Engineer: The target is a nucleotidyltransferase domain-containing protein from Gammaproteobacteria, and this is the chain we're binding: MIEQDFIRCKRQLLKLAEADPQINALWLYGSHAKGLAHEYSDLDLAVQFTRHETDVFTRRMRPEMLLIDWQQSLQLGDGQLSVIDLMQAPILLGIEVIQANTLWYCRERGLMMQGVGKIMSRYEIDYLQQEKITAAEGYGR
The binder is an 87-residue minibinder, and it starts as: SEEDERDRKDRQAKILMKAIERLAKYASPEHREEADDAYEEFMRLKDRREHDEETEELMEKALFRLLLILERLKEVAREQRAKEAAQ
Which part of the target does it sit on?

Analyst: Mostly a target helix running from Val56 to Gln71, with Phe57, Met61, Met65, Leu67 and Ile68 as its greasy residues and Arg60 and Glu64 as its charged ones. Around it lie the loop residues His38 to Asp42, Asp55, and the stretch from Asp78 to Ser82. The binder uses its helices 1 and 3. Every structure and every outcome we discuss is a computer prediction; nothing here has been measured at the bench.

Engineer: Then take the first candidate, R22L/E71Q. In the starting binder, Arg22 on helix 1 rests against the target's Asp78, and Glu71 on helix 3 forms a salt bridge with the target's Arg60. Does the pair reduce the binder's affinity for the target?

Analyst: Yes, the prediction is that it reduces it, so the starting design remains the running best. Leu22 now leans on Gln71 and Asp78 of the target, while Gln71 of the binder only grazes Arg60. A likely reason is that neutral glutamine can't replace the charge pairing with Arg60, but the two changes came together and can't be separated.

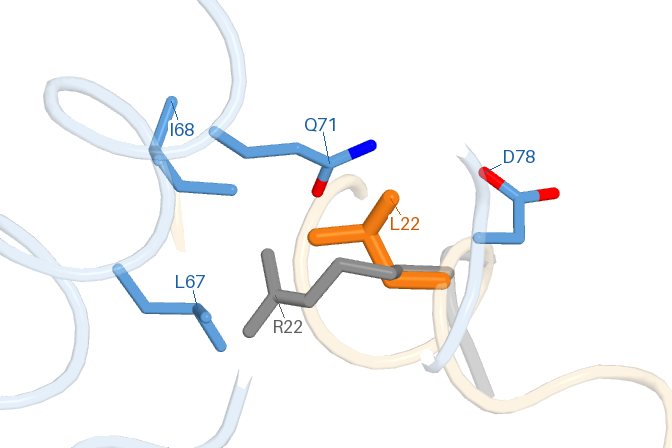
Close-up of R22L, with the old side chain in gray, the new one in orange and the target's Leu67, Ile68, Gln71 and Asp78 in blue. In every panel, a dashed line is a polar contact in that particular model; only those that persist from model to model count as bonds in the text.

Engineer: Next is I15F, alone. Ile15 is on helix 1, against the target's Met61, Met65 and Ile68. Is it a gain or a loss for binding, in your view?

Analyst: Seemingly a gain, on the predictions, and I15F is carried forward. Phe15 keeps all three contacts and adds Glu64. The binder also shifts on the target, and Arg8 and Gln12 now hydrogen-bond to Thr58. Probably the larger aromatic ring covers this greasy patch better than isoleucine does.

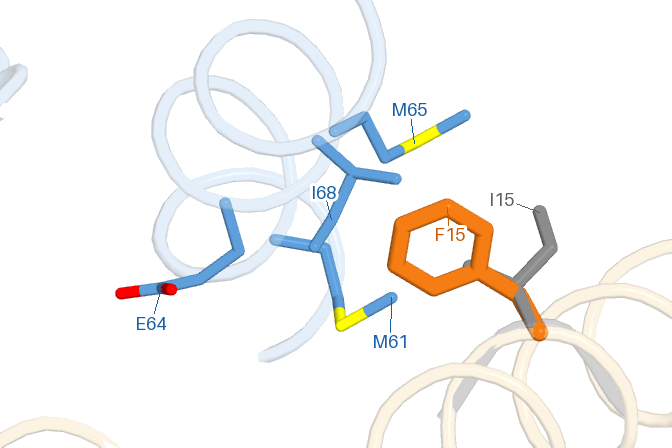
Close-up of I15F with the target's Met61, Glu64, Met65 and Ile68.

Engineer: On that new running best, R22P. After the shift, Arg22 has only glancing contact with the target's Ile68, Gln71 and Gln72. Up, down, or flat?

Analyst: Down, and by a large margin in the predictions; the change is dropped. Pro22 merely brushes Asp78, and the hydrogen bonds from Arg8 and Gln12 to Thr58 disappear. Arg22 was contributing little contact itself, so I'd infer that the trouble is proline, which fits poorly in the middle of a helix.

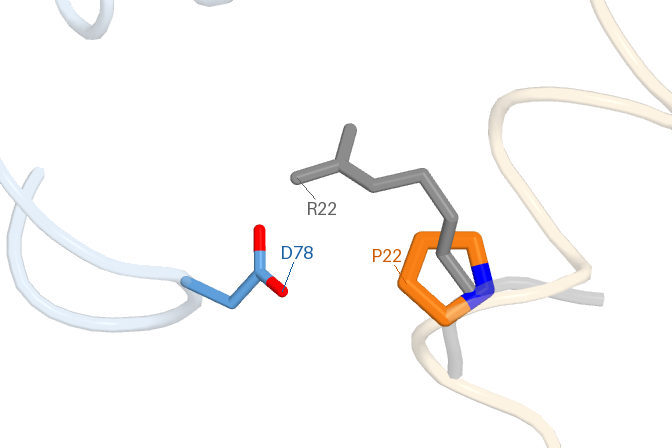
Close-up of R22P with the target's Asp78.

Engineer: Now the far end of helix 3, where Ala85 sits against the target's Tyr40. The change is A85R. Is that bad news for binding?

Analyst: Yes, predicted binding suffers badly, and Ala85 stays. The model can't place Arg85 reliably, so there are no new contacts to read. A long, positively charged side chain may not be accommodated where a tiny one sat, but the contacts don't settle that.

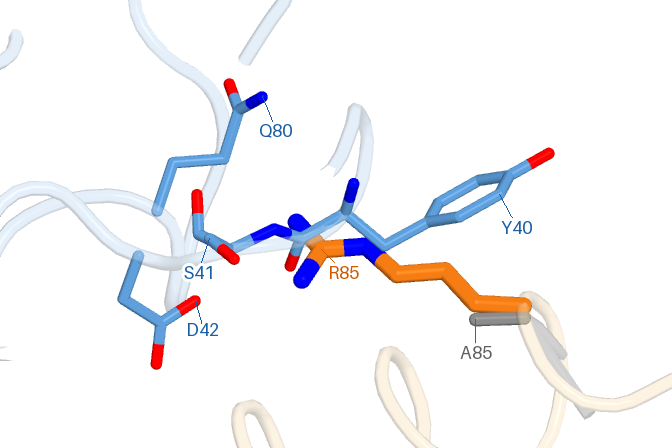
Close-up of A85R with the target's Tyr40, Ser41, Asp42 and Gln80.

Engineer: L67D, then. Leu67 is mid-interface on helix 3, touching the target's Phe57 and Arg60. Does this change reduce affinity?

Analyst: Yes, the expected reduction is large, and the running best keeps Leu67. Again the model gives no dependable placement for the new residue. The plain inference is that a charged aspartate is a poor substitute for a greasy side chain against Phe57, even with Arg60 nearby.

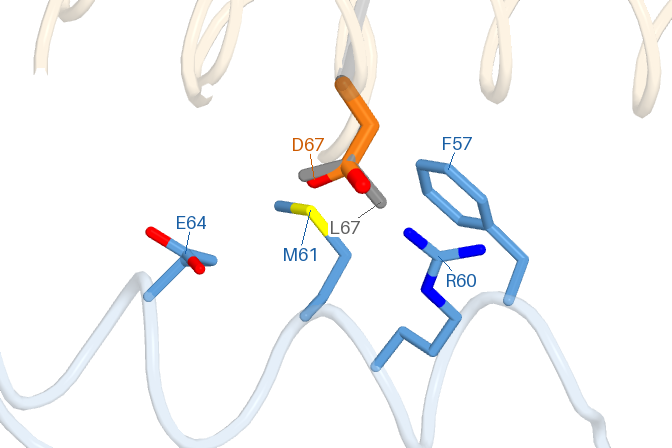
Close-up of L67D with the target's Phe57, Arg60, Met61 and Glu64.

Engineer: The next candidate is E60R/K74L, both on helix 3. Glu60 sits near the target's Asp55, like charge facing like. Lys74 forms a salt bridge with the target's Glu64 and also touches Leu67. A gain or a loss?

Analyst: Seemingly a loss, and a heavy one by prediction, so neither change is kept. On paper E60R should ease the repulsion at Asp55, while K74L gives up a charge pair. The model places neither new side chain with confidence, so the contacts don't explain the result or say which change is responsible.

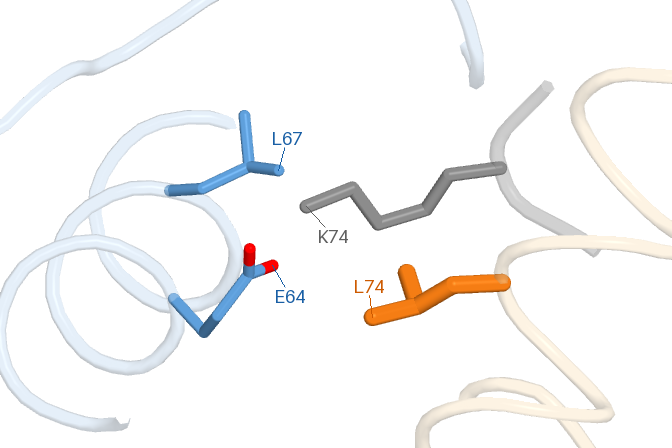
Close-up of K74L with the target's Glu64 and Leu67.

Engineer: Position 74 again, by itself this time: K74R, starting from that same lysine with its Glu64 salt bridge and its contact with Leu67. Up, down, or flat?

Analyst: Up, according to the predictions, and Arg74 joins the running best. It keeps both the salt bridge and the contact with Leu67. The contacts hardly differ, so the reason is tentative: arginine holds the positive charge and offers a somewhat larger group to lay against the target.

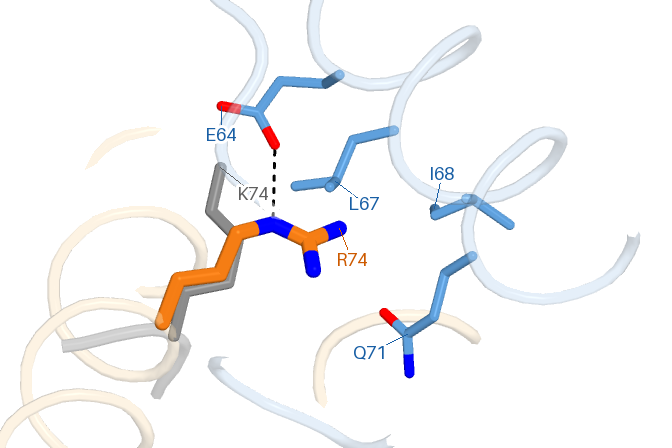
Close-up of K74R with the target's Glu64, Leu67, Ile68 and Gln71.

Engineer: Then A19H/R74F. Ala19, on helix 1, just grazes the target's Ile68. Arg74 is the residue we've just discussed, paired with Glu64. Is this bad news for binding?

Analyst: No, good news: predicted binding rises, and both changes are carried forward. His19 now sits firmly against Ile68, and Phe74 covers Leu67 and Ile68. The Glu64 salt bridge goes, as does one between the binder's Arg81 and the target's Asp42, while Arg22 gains one with Asp78. The likely reason is more bulk over the greasy Leu67 and Ile68, though the pair can't be split.

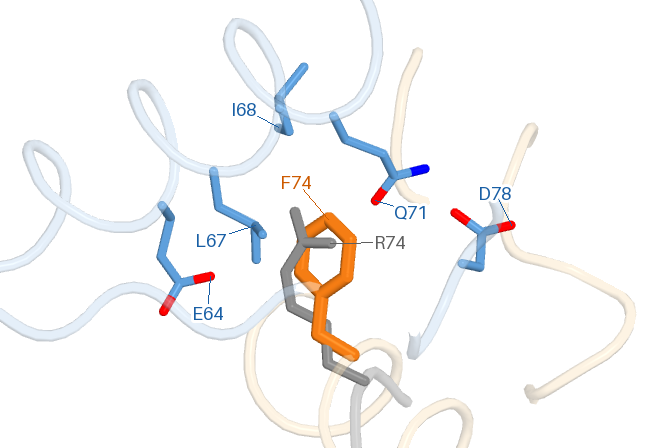
Close-up of R74F with the target's Glu64, Leu67, Ile68, Gln71 and Asp78.

Engineer: Next, D7M/A85E. Asp7, early in helix 1, has no steady contact with the target, and Ala85 still rests against Tyr40. Does the pair reduce affinity?

Analyst: No, it is predicted to leave it about as it is, so the running best is unchanged. Met7 finds no steady partner either. Glu85 hydrogen-bonds to the target's His38 and touches both His38 and Tyr40, while Gln12 lets go of Met61. Perhaps the new polar contact is offset elsewhere; the contacts don't prove it.

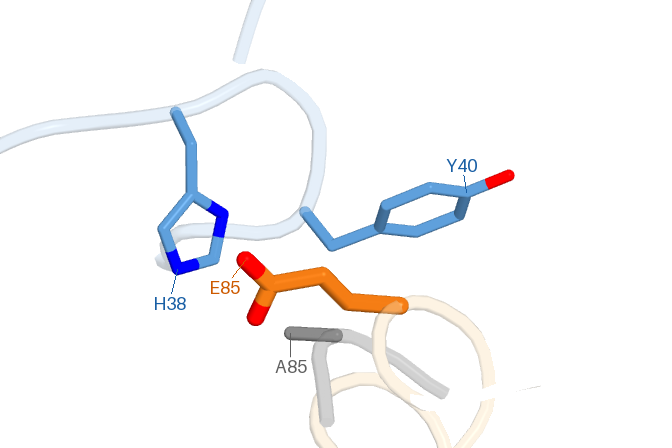
Close-up of A85E, from the candidate D7M/A85E, with the target's His38 and Tyr40.

Engineer: L23Y/F74L next. Leu23 on helix 1 touches the target's Asp78, and Phe74 covers Leu67 and Ile68. Gain or loss?

Analyst: Seemingly a loss in the predictions, so both original residues stay. Tyr23 does gain a hydrogen bond to the target's Gln71, and Tyr26 gains one to Asp78. But Leu74 reaches only Leu67, and Arg22 loses its salt bridge with Asp78. The smaller leucine covering less of the greasy surface would fit the result, though L23Y may share the blame.

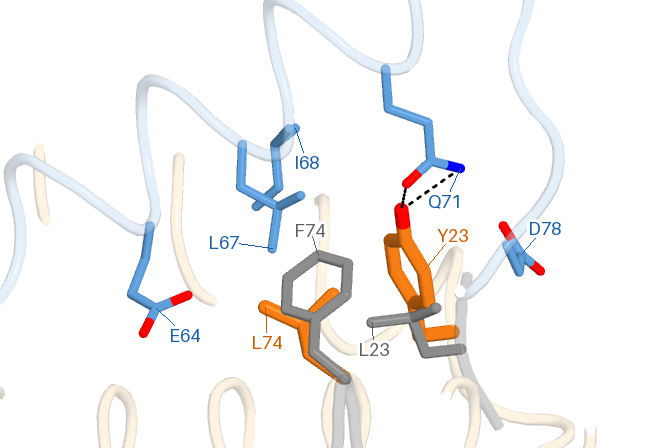
Close-up of F74L and L23Y with the target's Glu64, Leu67, Ile68, Gln71 and Asp78.

Engineer: Now a triple, D10A/K18A/L68D. Asp10 and Lys18, on helix 1, make no steady contact with the target. Leu68, on helix 3, grazes Arg60. Up, down, or flat?

Analyst: Up, as predicted, and all three changes enter the running best. Ala10 and Ala18 remain without steady contact, whereas Asp68 forms a salt bridge with Arg60. That opposite-charge pairing is the obvious candidate for the gain, but the alanines came along with it, so it can't take sole credit.

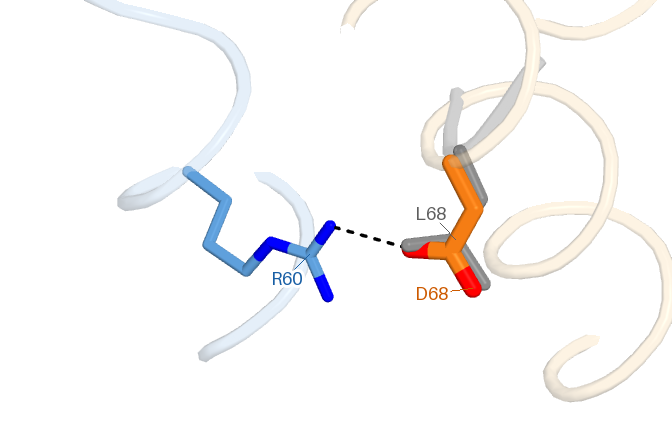
Close-up of L68D with the target's Arg60.

Engineer: On that design, F64M/F74K. Phe64, on helix 3, lies against the target's Val56, Phe57 and Arg60, and Phe74 covers Leu67 and Ile68. Is this bad news?

Analyst: Yes, predicted binding suffers severely, and both phenylalanines stay. Met64 loses Val56, and Lys74 loses Ile68. In exchange, Lys74 pairs with Glu64, Arg78 with Asp44 and Arg81 with Asp42. It looks as though these charge pairs don't make up for two lost aromatic rings, though which ring matters more is unknown.

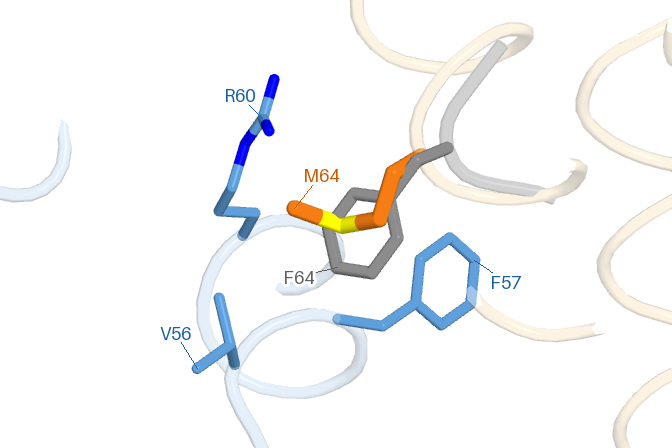
Close-up of F64M with the target's Val56, Phe57 and Arg60.

Engineer: A85E comes back, this time without D7M. Ala85 is still against Tyr40. Does it reduce affinity?

Analyst: No, the computed affinity stays about the same, and so does the running best. Glu85 again hydrogen-bonds to His38 and touches His38 and Tyr40. Since arginine did so poorly here, size alone can't be what position 85 objects to; a positive charge may be part of it.

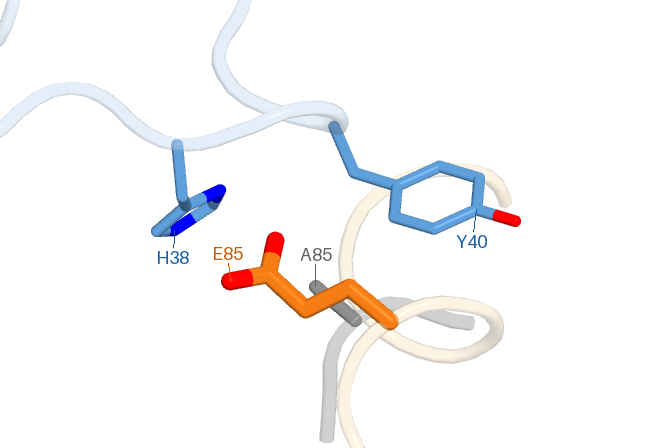
Close-up of A85E as a single change, with the target's His38 and Tyr40.

Engineer: E21K, on helix 1. Glu21 has no steady contact with the target. Gain or loss?

Analyst: Seemingly neither; the predictions call it a wash, and Glu21 is kept. Lys21 has no steady contact either, so reversing the charge probably matters little because the residue is away from the target.

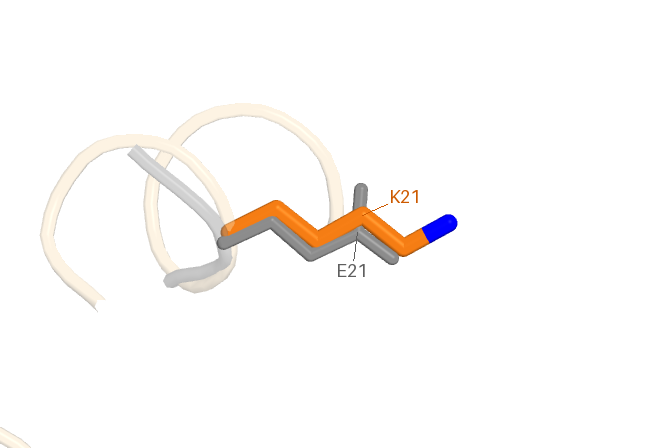
Close-up of E21K, where no target residue is close enough to be drawn.

Engineer: Another triple: R22Q/E71K/R81L. Arg22 has its salt bridge with Asp78. Glu71 pairs with Arg60, though it also sits close to the target's like-charged Glu64. Arg81, on helix 3, touches Tyr40, Gly79 and Gln80. Up, down, or flat?

Analyst: Down, with a large predicted drop, and none of the three is kept. The model can't position any of the new side chains reliably. E71K would set a positive charge beside Arg60, which is a plausible cause, but the other two changes can't be ruled out.

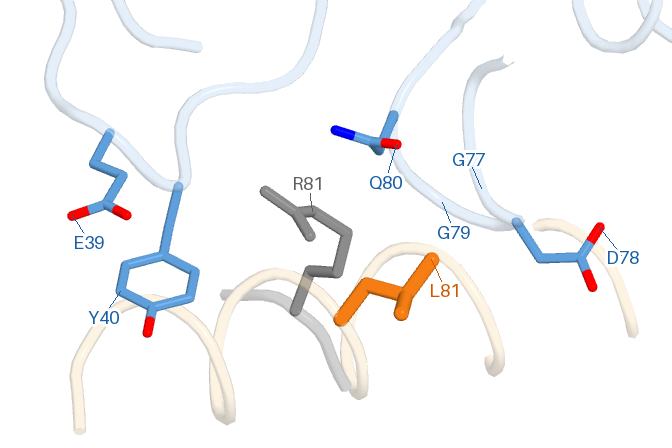
Close-up of R81L with the target's Glu39, Tyr40, Gly77, Asp78, Gly79 and Gln80.

Engineer: F15V/E60L is next. Phe15 covers Met61, Met65 and Ile68, and Glu60 still faces Asp55. Bad news for binding?

Analyst: Yes, binding is expected to suffer, and the running best stands. Val15 only skims Met61 and Met65. Leu60 does gain contact with Phe57, which evidently isn't enough. Valine is probably too small to fill the space that phenylalanine covers, in keeping with the earlier gain from I15F.

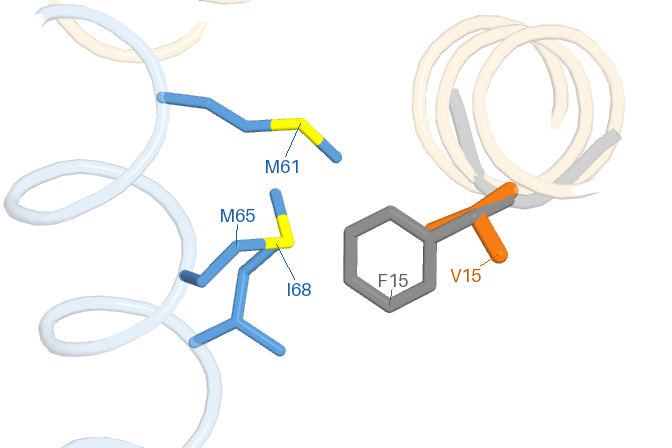
Close-up of F15V with the target's Met61, Met65 and Ile68.

Engineer: H19F, with His19 against Ile68. Does it reduce affinity?

Analyst: Yes, it's predicted to reduce it, so histidine stays. Phe19 still sits against Ile68. Near Asp78, Arg22 loses its salt bridge and Leu23 its contact, while Tyr26 gains a hydrogen bond. Whether that reshuffling causes the loss isn't clear from the contacts.

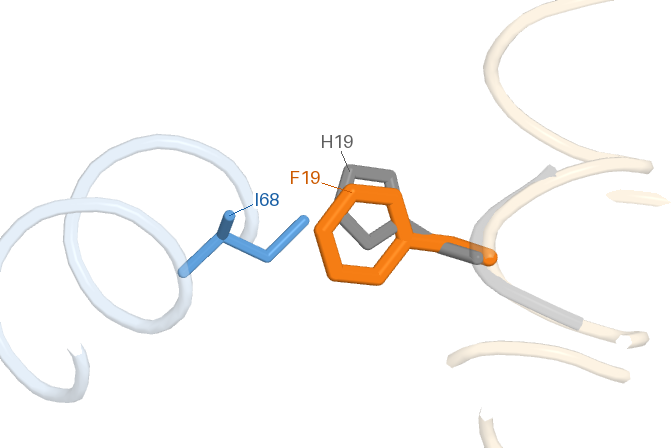
Close-up of H19F with the target's Ile68.

Engineer: R22D would test that salt bridge directly, since Arg22 pairs with Asp78. Gain or loss?

Analyst: Seemingly neither, by prediction, and Arg22 is retained. Asp22 has no steady contact, Leu23 leaves Asp78, and Tyr26 hydrogen-bonds to it. That is much the same reshuffling as with H19F, but without the penalty, so it doesn't explain the H19F loss. It also suggests that the Arg22 salt bridge adds little overall.

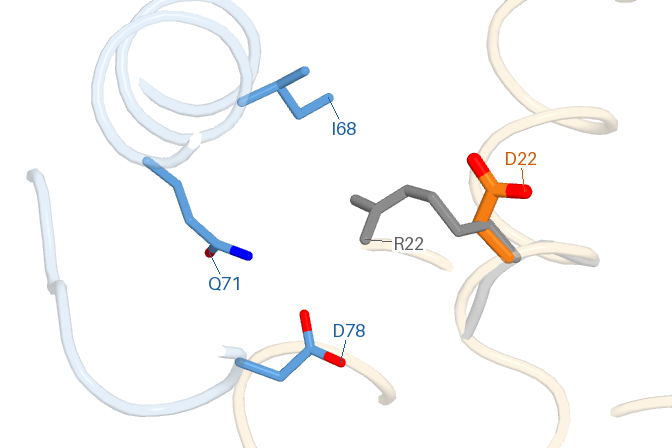
Close-up of R22D with the target's Ile68, Gln71 and Asp78.

Engineer: And A82K, on helix 3, where Ala82 has no steady contact with the target. Up, down, or flat?

Analyst: Flat in the predictions, so the change isn't adopted. Lys82 just brushes Asp42, while the side chains of Arg78 and Arg81 hydrogen-bond to the backbone of Leu81 and Tyr40. A glancing charge contact probably has little to offer.

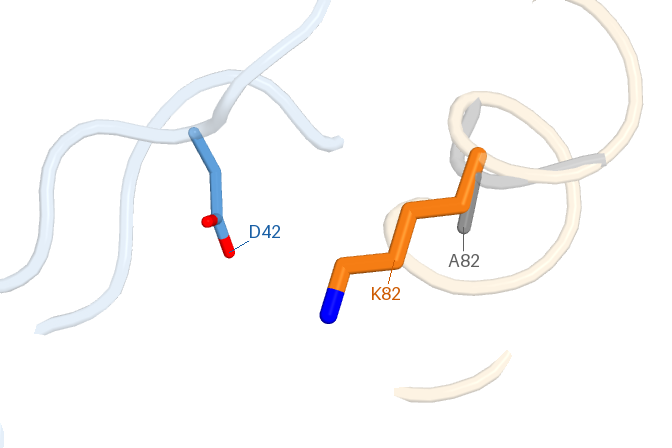
Close-up of A82K with the target's Asp42.

Engineer: So which design finishes as the best?

Analyst: The one that took in D10A/K18A/L68D, on top of I15F, A19H and position 74 going from lysine through arginine to phenylalanine. It is predicted to be far better than the starting binder. Its sequence: SEEDERDRKARQAKFLMAHIERLAKYASPEHREEADDAYEEFMRLKDRREHDEETEELMEKALFRLLDILERLFEVAREQRAKEAAQ

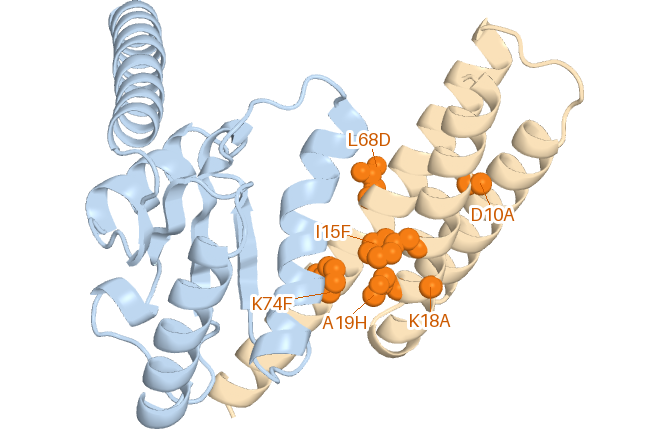
The whole final complex, target in pale blue and binder in pale orange, with the side chains that differ from the start as orange spheres.

Engineer: What does this target want from a binder, then?

Analyst: Above all, the predictions favor large greasy side chains along the target helix. Position 15 wants phenylalanine over Met61, Met65 and Ile68: isoleucine is weaker, and valine did worse, though alongside E60L. Position 67 wants leucine against Phe57, and aspartate there is costly. Phenylalanine looks best at 64 and 74, but every test of those two rings came with another change.

Around Arg60, the binder should be acidic. Asp68 and Glu71 both pair with it, and candidates that neutralized or reversed Glu71 fell, again in company. At 19, histidine is favored over phenylalanine, for reasons the contacts don't show.

At the edges, position 85 accepts alanine or glutamate but not arginine. Position 22 tolerates aspartate, so its salt bridge seems dispensable, but proline in that helix should be avoided. Changes at 21 and 82 make little difference. The lesson the predictions favor is to fill the greasy surface first, match Arg60 with acids, and not expect new charge pairs elsewhere to repay a lost ring.